Editing a minibinder against an ArsR/SmtB family transcription factor

The target is a metalloregulator ArsR/SmtB family transcription factor from Oscillibacter sp.

Target sequence: MIEQRQELNRVAGYFKVLSDCSRIRILTLLLNDEYCVNDLAACLGMSKSAVSHQLRILRSECLVKSHRVGKQVFYSISDTYVQETLTAGKKHILRYFGGGSNRNE

Starting binder sequence: SDDEIRLLVYFFRVMGAFLEKIAENPELFPNRESIREEFKEIVERVRKEDGIDEEEKELVLEVSEDDALDLLDRIFGE

Predicted starting complex, target first:
């Protein structure tokens, strides 16, 4: 009972962190490669401080991890569960859009 | 696309609110029908907050309801 409730809360927390456009855009980039703050900011058209803020949230929820190379800090997806959750959600949305009448590119 | 991201965010917000509700009130959801009713209520509540239109809501509800139930089954285990 207590363990199952804790598991539900943990999974709910993951979904709640994923329910933000800026965070999804960051995570989508991180699915493909590691990035530092400067590169994320450049790719997303966001300020460095805004990206840093979002990364702090993502790291505190264990969705991303970081490592240092010289003076730079690089961010990546923390594990395969996070990758699978994002991929499954994306697959759902694509399936639902794929039900439309426009099959041409 | 921006529309895909917007609907994906909506989907995740619904799922998060749903799982939180179950975690806080496990005694209120003794069967699949009560769980379905709560899921529909959460979908509508989040729709109003996010400005999601009715067609978008119905599509996300259609594809997400069974996944929400399946996720609960996986968490509670076998």
């Amino acid at each position: 009972m207590i363990e199952q409730r804790q598991e539900l809360n943990r999974v709910a927390g993951y979904f709640k962190v994923l329910s933000d456009c800026s965070r999804i855009r960051i995570l989508t980039l991180l699915l493909n490669d590691e990035y530092c703050v400067n590169d994320l900011a450049a790719c997303l058209g966001m300020s460095k401080s805004a990206v840093s803020h979002q990364l702090r949230i993502l790291r505190s929820e264990c969705l991303v991890k970081s490592h240092r190379v010289g003076k730079q800090v690089f961010y990546s997806i923390s594990d395969t569960y996070v990758q699978e959750t994002l991929t499954a959600g994306k697959k759902h949305i694509l399936r639902y859009f794929g039900g439309g009448s426009n099959r041409n590119e | 696309s921006d529309d895909e991201i917007r609907l994906l965010v909506y989907f995740f917000r619904v799922m998060g609110a749903f799982l939180e509700k179950i975690a806080e009130n496990p005694e209120l959801f003794p069967n699949r029908e009560s769980i379905r009713e709560e899921f529909k209520e959460i979908v509508e509540r989040v729709r109003k907050e996010d400005g999601i239109d009715e067609e978008e809501k119905e599509l996300v509800l259609e594809v997400s309801e069974d996944d929400a139930l399946d996720l609960l089954d996986r968490i509670f285990g076998e």

All structures and binding effects here are model predictions, so experiments might show something different.

1. What happens when the starting binder, our first working design, takes Ala23Leu/Phe76Trp, enlarging side chains in its first and third helices? Result: the pair is predicted to be harmful and is dropped. Leu23 keeps alanine's backbone hydrogen bond to target Arg5 and its contact with target Leu8, and also reaches target Asn9. However, Trp76 only grazes target Gln4 and Leu8, where phenylalanine rested firmly, and binder Pro26 leaves target Arg5. The added bulk may fit poorly, though neither edit can be blamed alone.

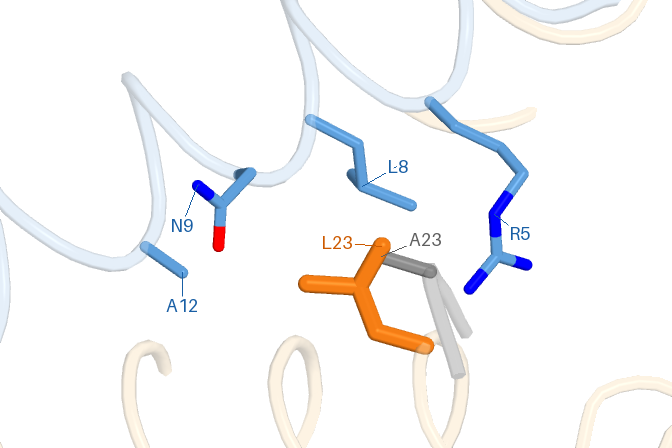
Ala23Leu is shown beside target Arg5, Leu8, Asn9 and Ala12, with the old side chain gray, the new one orange and the target's residues blue. Throughout, dashed lines are the polar contacts of just the one model drawn; the text goes by what most predictions agree on, which may be fewer bonds.

2. Does Arg13Lys, an exchange of positive side chains in the binder's first helix, make a difference? Result: it is predicted to be harmless, with no real gain, and Arg13 stays. Lysine lies against target Ser19 as arginine does, suggesting that either long side chain serves here. Binder Val63 loses a backbone hydrogen bond to target His92, at no evident cost.

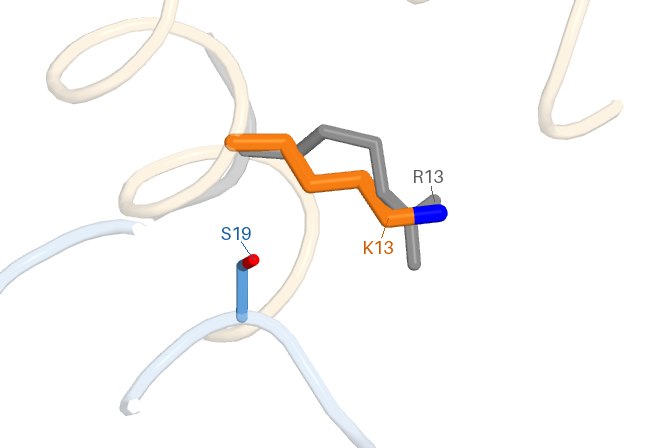
Arg13Lys is shown with target Ser19.

3. What comes of removing a negative charge from the third helix with Glu56Gln? Result: predicted binding is essentially unchanged, and the edit is not adopted. Neither glutamate nor the similarly sized glutamine makes a lasting contact with the target in this design, which probably explains the indifference.

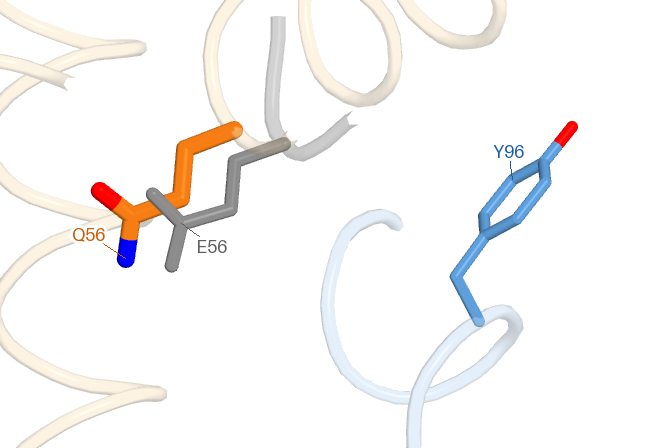
Glu56Gln is shown with target Tyr96.

4. How does the third helix respond to an aromatic ring, introduced by Leu71Tyr? Result: the edit is expected to hurt, so Leu71 remains. Leucine sits against target Phe15, and tyrosine touches both Phe15 and Val11, while binder Val63 again loses its hydrogen bond to target His92. These contacts do not explain the loss well. A rigid ring with a polar tip may simply suit this nonpolar patch less than leucine does.

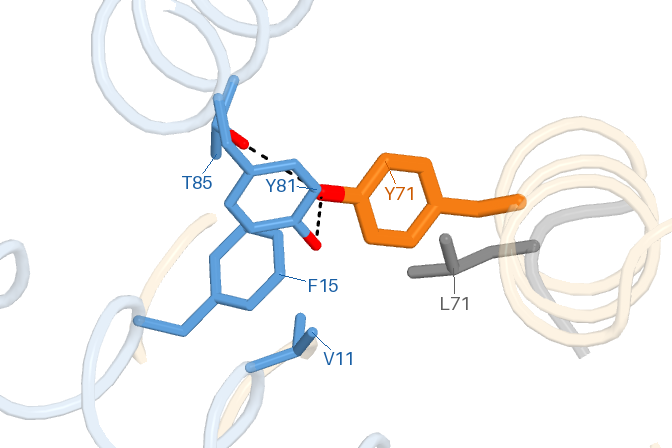
Leu71Tyr is shown with target Val11, Phe15, Tyr81 and Thr85.

5. What does Val63Met do, replacing a short, branched side chain in the third helix with a long, flexible one? Result: this is a predicted gain, and it enters the working design. Valine touches target His92 and Tyr96, whereas methionine touches His92 and Ile93. The hydrogen bonds to His92 from the backbone at binder position 63 and from binder Asp67 disappear. Meanwhile binder Leu8 gains target Leu86, and binder Phe11 and Phe12 gain target Thr85. Methionine seems to let the first helix settle more closely, which may outweigh the lost polar bonds.

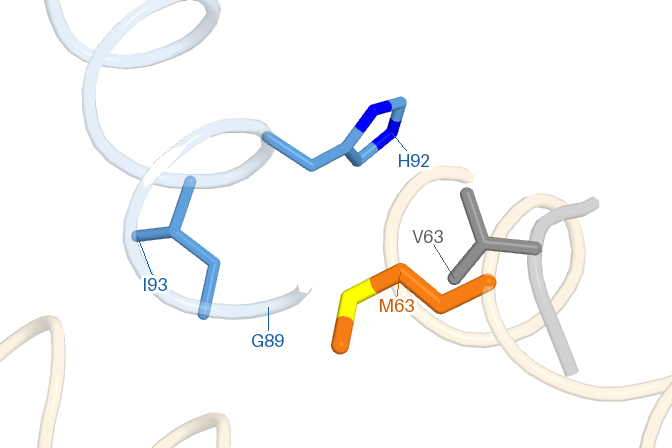
Val63Met is shown with target Gly89, His92 and Ile93, with the old binder superimposed on the new pose.

6. What about Gly16Ala/Leu19Val, which enlarges one side chain and shortens another on neighboring turns of the first helix? Result: the pair is predicted to be helpful, and both edits are carried forward. Glycine only brushes target Ala12 and Phe15, while alanine's methyl group rests against Phe15 and Lys16. Val19 retains leucine's contacts with target Val11, Ala12 and Phe15 and adds target Leu8. The two may fit this surface more snugly, and alanine generally stabilizes a helix better than glycine, but their contributions cannot be separated.

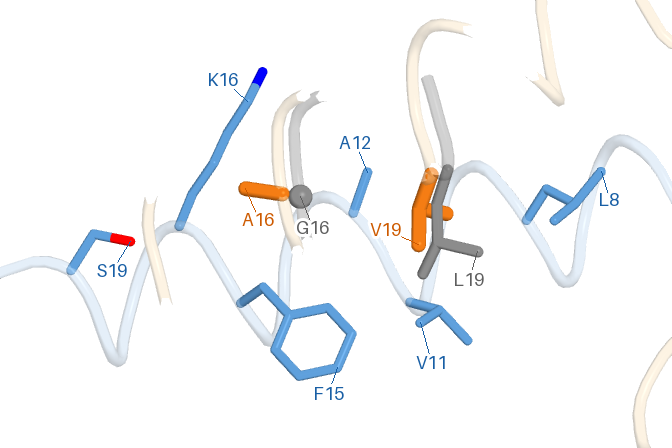
Gly16Ala and Leu19Val are shown with target Leu8, Val11, Ala12, Phe15, Lys16 and Ser19.

7. Where does Val19Ala/Met63Ile lead, with a smaller side chain at one site and a branched one at the other? Result: it brings a large predicted loss and is discarded. Ala19 touches only target Ala12, giving up valine's hold on Leu8, Val11 and Phe15. Ile63 loses methionine's contact with target His92 and finds no stable replacement. The binder moves, separating its Leu8 from target Leu86 and its Phe11 from target Thr85. Both edits remove packing, so either or both could be responsible.

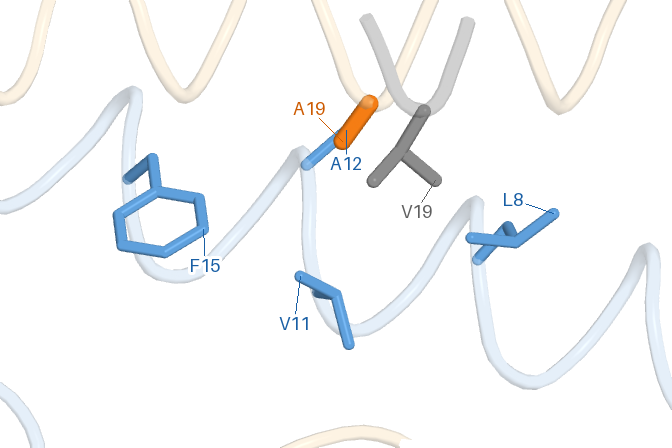
Val19Ala is shown with target Leu8, Val11, Ala12 and Phe15.

8. What follows from reversing a charge near the start of the first helix with Asp3Arg? Result: the variant is a better predicted binder and becomes the working design. Aspartate has no lasting partner on the target, but arginine reaches target Phe97. Binder Glu55 also comes against Phe97, giving up a hydrogen bond to target Tyr96. A long, positive side chain can interact favorably with an aromatic ring, which may be the benefit here.

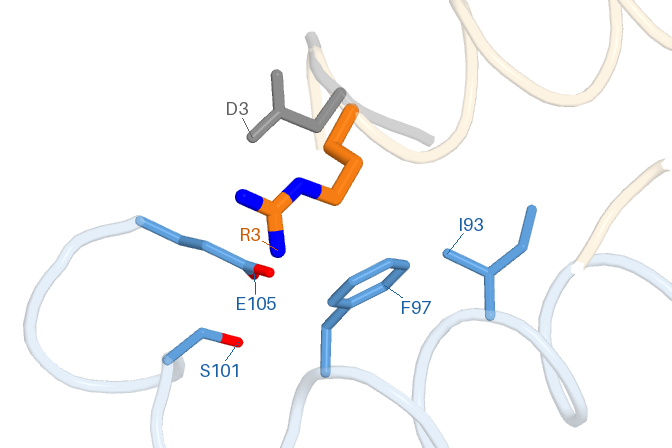
Asp3Arg is shown with target Ile93, Phe97, Ser101 and Glu105.

9. How does Leu59Tyr fare in the part of the third helix that faces the target's aromatic residues? Result: it is predicted to be very harmful, and Leu59 is retained. Leucine nestles among target Ile93, Tyr96 and Phe97, while tyrosine trades Phe97 for His92. In the binder's first helix, Glu4 loses target Ile93, Leu8 loses target Leu86, and Val9 moves from target Ile24 toward Asp20 and Cys21. The larger ring appears to disturb packing well beyond its own site.

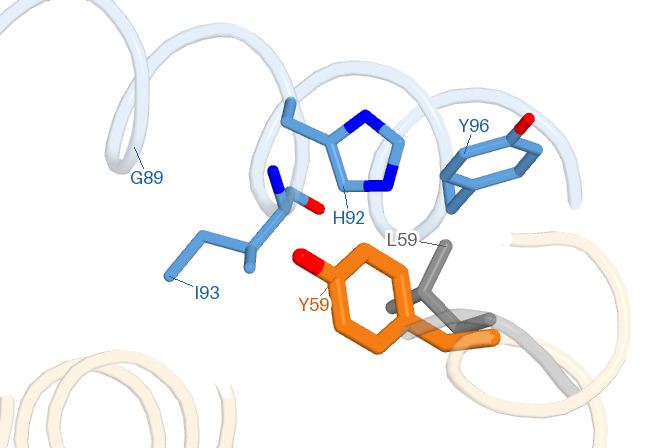
Leu59Tyr is shown with target Gly89, His92, Ile93 and Tyr96, with the old binder superimposed on the new pose.

10. Does Phe29Leu, in a loop of the binder, change anything? Result: the edit is predicted to be harmless but brings no advantage, so it is left out. Neither side chain has a steady contact with the target, and leucine presumably preserves enough nonpolar character for the loop.

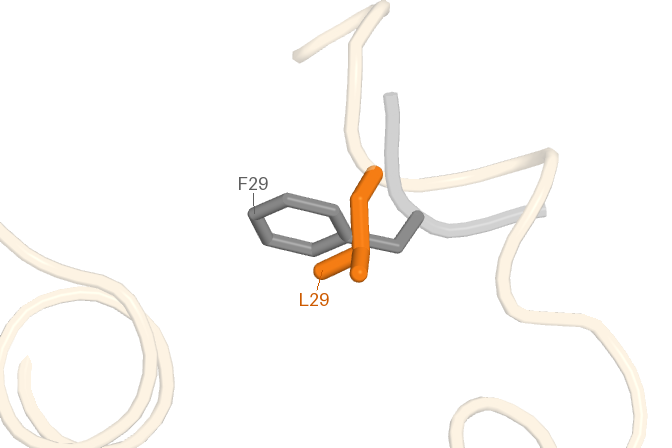
Phe29Leu is shown with no target residue near enough to be drawn.

11. What is the effect of shortening a nonpolar side chain in the first helix with Leu7Val? Result: a predicted loss, which leaves the working design unchanged. Leucine spans target Ile93 and Phe97, but valine reaches only Ile93. Binder Leu71 also loses target Phe15. Leucine's extra length seems necessary to cover this hydrophobic patch.

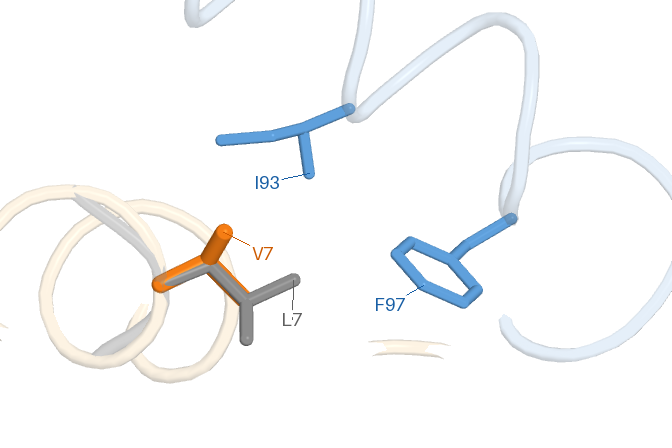
Leu7Val is shown with target Ile93 and Phe97.

12. How does the first helix take the charge reversal Glu4Arg? Result: the change is expected to hurt and is set aside. Glutamate lies along target Lys90 and Ile93, whereas arginine merely skims target Leu94. The binder shifts, and its Leu8, Val9 and Phe11 lose target Leu86, Ile24 and Thr85, respectively. A negative side chain plausibly suits the neighborhood of Lys90 better than a positive one, although no salt bridge is modelled there.

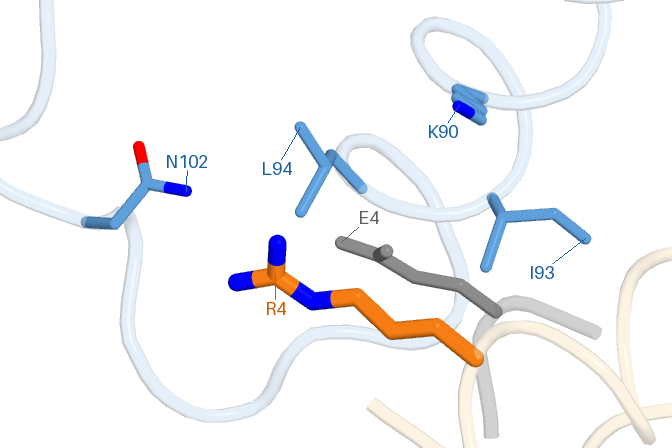
Glu4Arg is shown with target Lys90, Ile93, Leu94 and Asn102.

13. What does Glu56Asp do, keeping the charge while shortening the side chain? Result: this variant is a poorer predicted binder, so Glu56 stays. In the current working design, glutamate reaches target Phe97, and aspartate does not. Binder Glu55 also loses Phe97, and binder Leu71 loses target Phe15. Length may matter more than charge here, which fits the tolerance of glutamine, although that trial used a design in which position 56 had no steady contact.

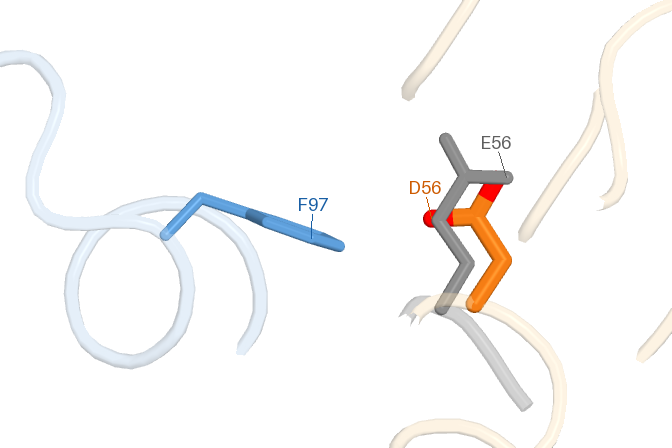
Glu56Asp is shown with target Phe97.

14. What happens when Glu55Asp/Leu59Tyr changes adjacent turns of the third helix? Result: the predicted loss is large, and neither edit is kept. Asp55 lacks glutamate's contact with target Phe97. Tyr59 also leaves Phe97, though it keeps target Ile93 and Tyr96 and forms a hydrogen bond to His92. The binder is displaced, with its Leu8 coming away from target Leu86. Since Leu59Tyr alone is already predicted to be very harmful, the effect of Glu55Asp remains unclear.

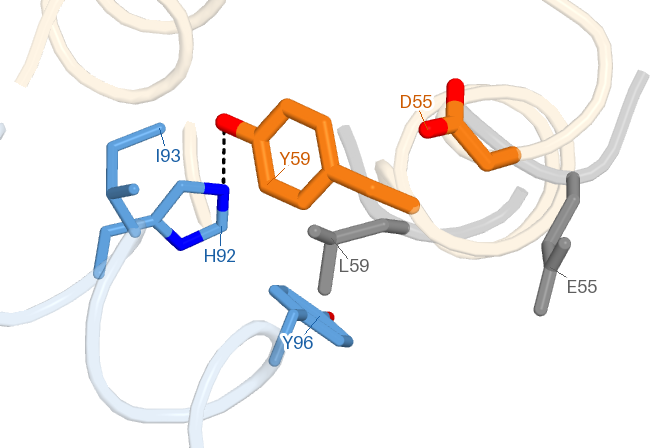
Glu55Asp and Leu59Tyr are shown with target His92, Ile93 and Tyr96, with the old binder superimposed on the new pose.

15. How does a nonpolar side chain compare with an acidic one in Glu4Leu? Result: the edit is predicted to be harmful, and glutamate remains. Leucine touches target Lys90 and Ile93 just as glutamate does, yet the binder changes position. Its Leu8 loses target Ile24 and Leu86, and its Val9 loses Ile24 too. Taken with Glu4Arg, this suggests that negative charge near target Lys90 helps to position the helix.

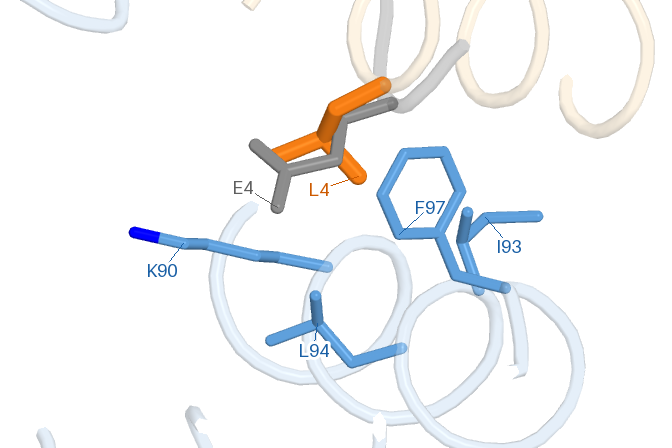
Glu4Leu is shown with target Lys90, Ile93, Leu94 and Phe97.

16. What comes of setting one ring against another with Met15Tyr, midway along the first helix? Result: it is expected to hurt badly and is not taken up. Both side chains contact target Phe15, so the difference shows elsewhere. Binder Leu8 loses target Leu86 and Ile93, and binder Phe11 loses target Thr85. Flexible methionine can probably mold itself around Phe15, whereas a rigid ring may prop this stretch of helix away from the target.

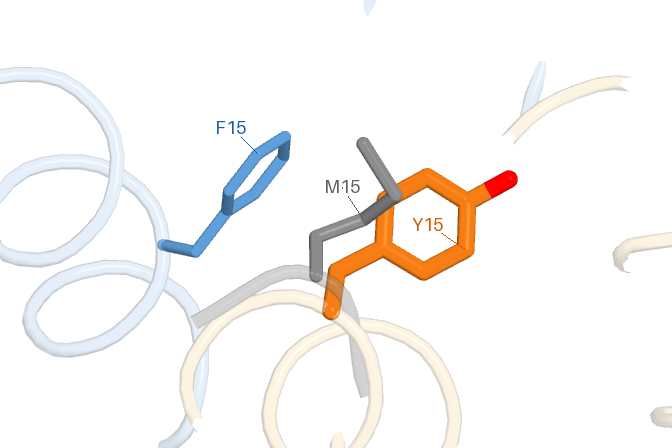
Met15Tyr is shown with target Phe15.

17. What does the smaller, more polar side chain of Ile5Thr do in the first helix? Result: the variant is a much poorer predicted binder, and Ile5 stays. Isoleucine lies across target Cys21, Ile24 and Arg25, while threonine no longer reaches Arg25. The binder slides, and its Leu8, Val9 and Phe11 again lose target Leu86, Ile24 and Thr85. Isoleucine's nonpolar bulk probably anchors this end of the helix.

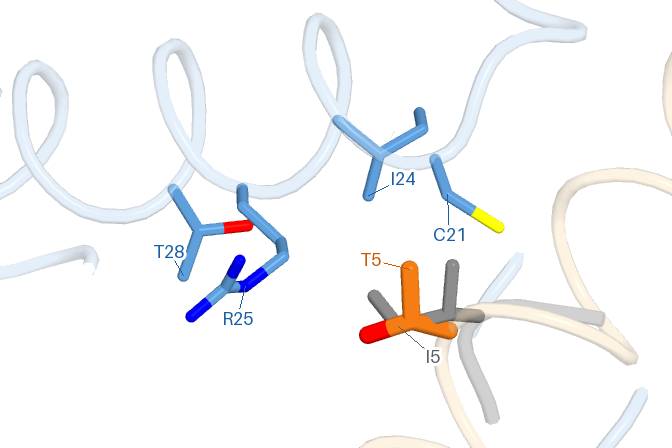
Ile5Thr is shown with target Cys21, Ile24, Arg25 and Thr28.

18. What about Arg3Met, which keeps a long side chain but removes its charge? Result: there is a large predicted loss, so arginine is retained. Methionine still touches target Phe97, but the binder sits differently, with its Glu4, Leu8 and Phe11 parted from target Ile93, Leu86 and Thr85. Reaching Phe97 is apparently not enough. With both aspartate and methionine faring worse, arginine's positively charged tip is the likely advantage.

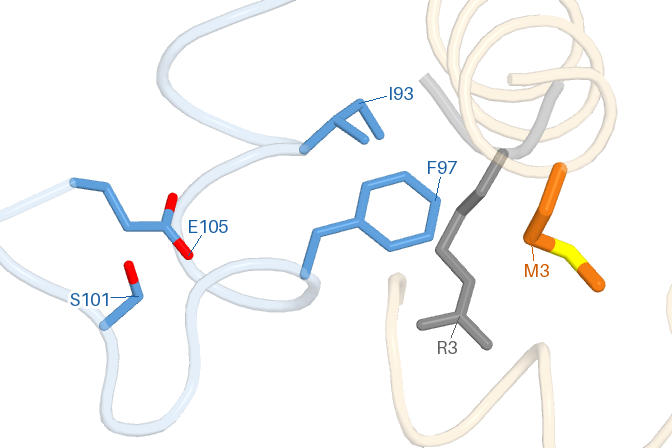
Arg3Met is shown with target Ile93, Phe97, Ser101 and Glu105.

19. How does Ile5Asp/Leu59Tyr fare, putting an acid in the first helix and a ring in the third? Result: the pair is predicted to be harmful and is dropped. Asp5 exchanges isoleucine's packing against target Cys21, Ile24 and Arg25 for a salt bridge to Arg25, and binder Asp2 pairs with Arg25 too. Tyr59 keeps target Ile93, Tyr96 and Phe97 and hydrogen bonds to His92, but binder Leu8 and Val9 lose target Leu86 and Ile24. The loss is milder than with Leu59Tyr alone, perhaps because the salt bridges compensate in part, though Ile5Asp is never tried by itself.

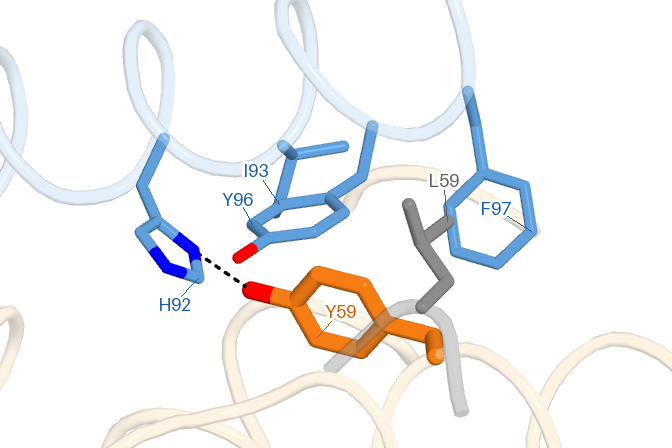
Leu59Tyr is shown with target His92, Ile93, Tyr96 and Phe97, with the old binder superimposed on the new pose.

The best design overall is the working design from trial 8, carrying Asp3Arg/Gly16Ala/Leu19Val/Val63Met. It is a far better predicted binder than the starting design, and its interface is modelled with confidence.

Final binder sequence: SDREIRLLVYFFRVMAAFVEKIAENPELFPNRESIREEFKEIVERVRKEDGIDEEEKELVLEMSEDDALDLLDRIFGE

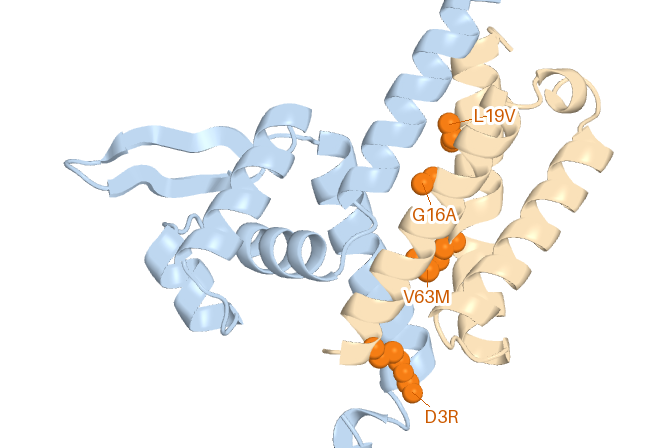
The whole final complex is shown with the target pale blue, the binder pale orange and the side chains that differ from the start as orange spheres.

What, then, does this target want from a binder? The predictions favor a closely seated first helix with a largely nonpolar face. Binder Ile5 and Val9 cover the region around target Ile24, while binder Leu8, Phe11 and Phe12 meet the patch at target Thr85 and Leu86. Those three are never edited, but the contact between binder Leu8 and target Leu86 vanishes in many of the poorer variants. Around target Phe15, the favored binder residues are flexible Met15, compact Ala16 and Val19 as a pair, and aliphatic Leu71. Binder Glu20 keeps a salt bridge to target Lys16.

Along the target's stretch from Lys90 to Phe97, the predictions favor side chains with enough reach: leucine at binder positions 7 and 59, methionine at 63, and the length of glutamate at 56. They also favor positive Arg3 beside target Phe97 and negative Glu4 beside target Lys90. Binder position 13 accepts lysine, and position 29 accepts leucine.

The predictions argue against tyrosine at binder positions 15, 59 and 71, shorter side chains at 5, 7 and 56, and removing the charges at 3 and 4. An added ring or hydrogen bond is not expected to pay off here if it unseats the first helix.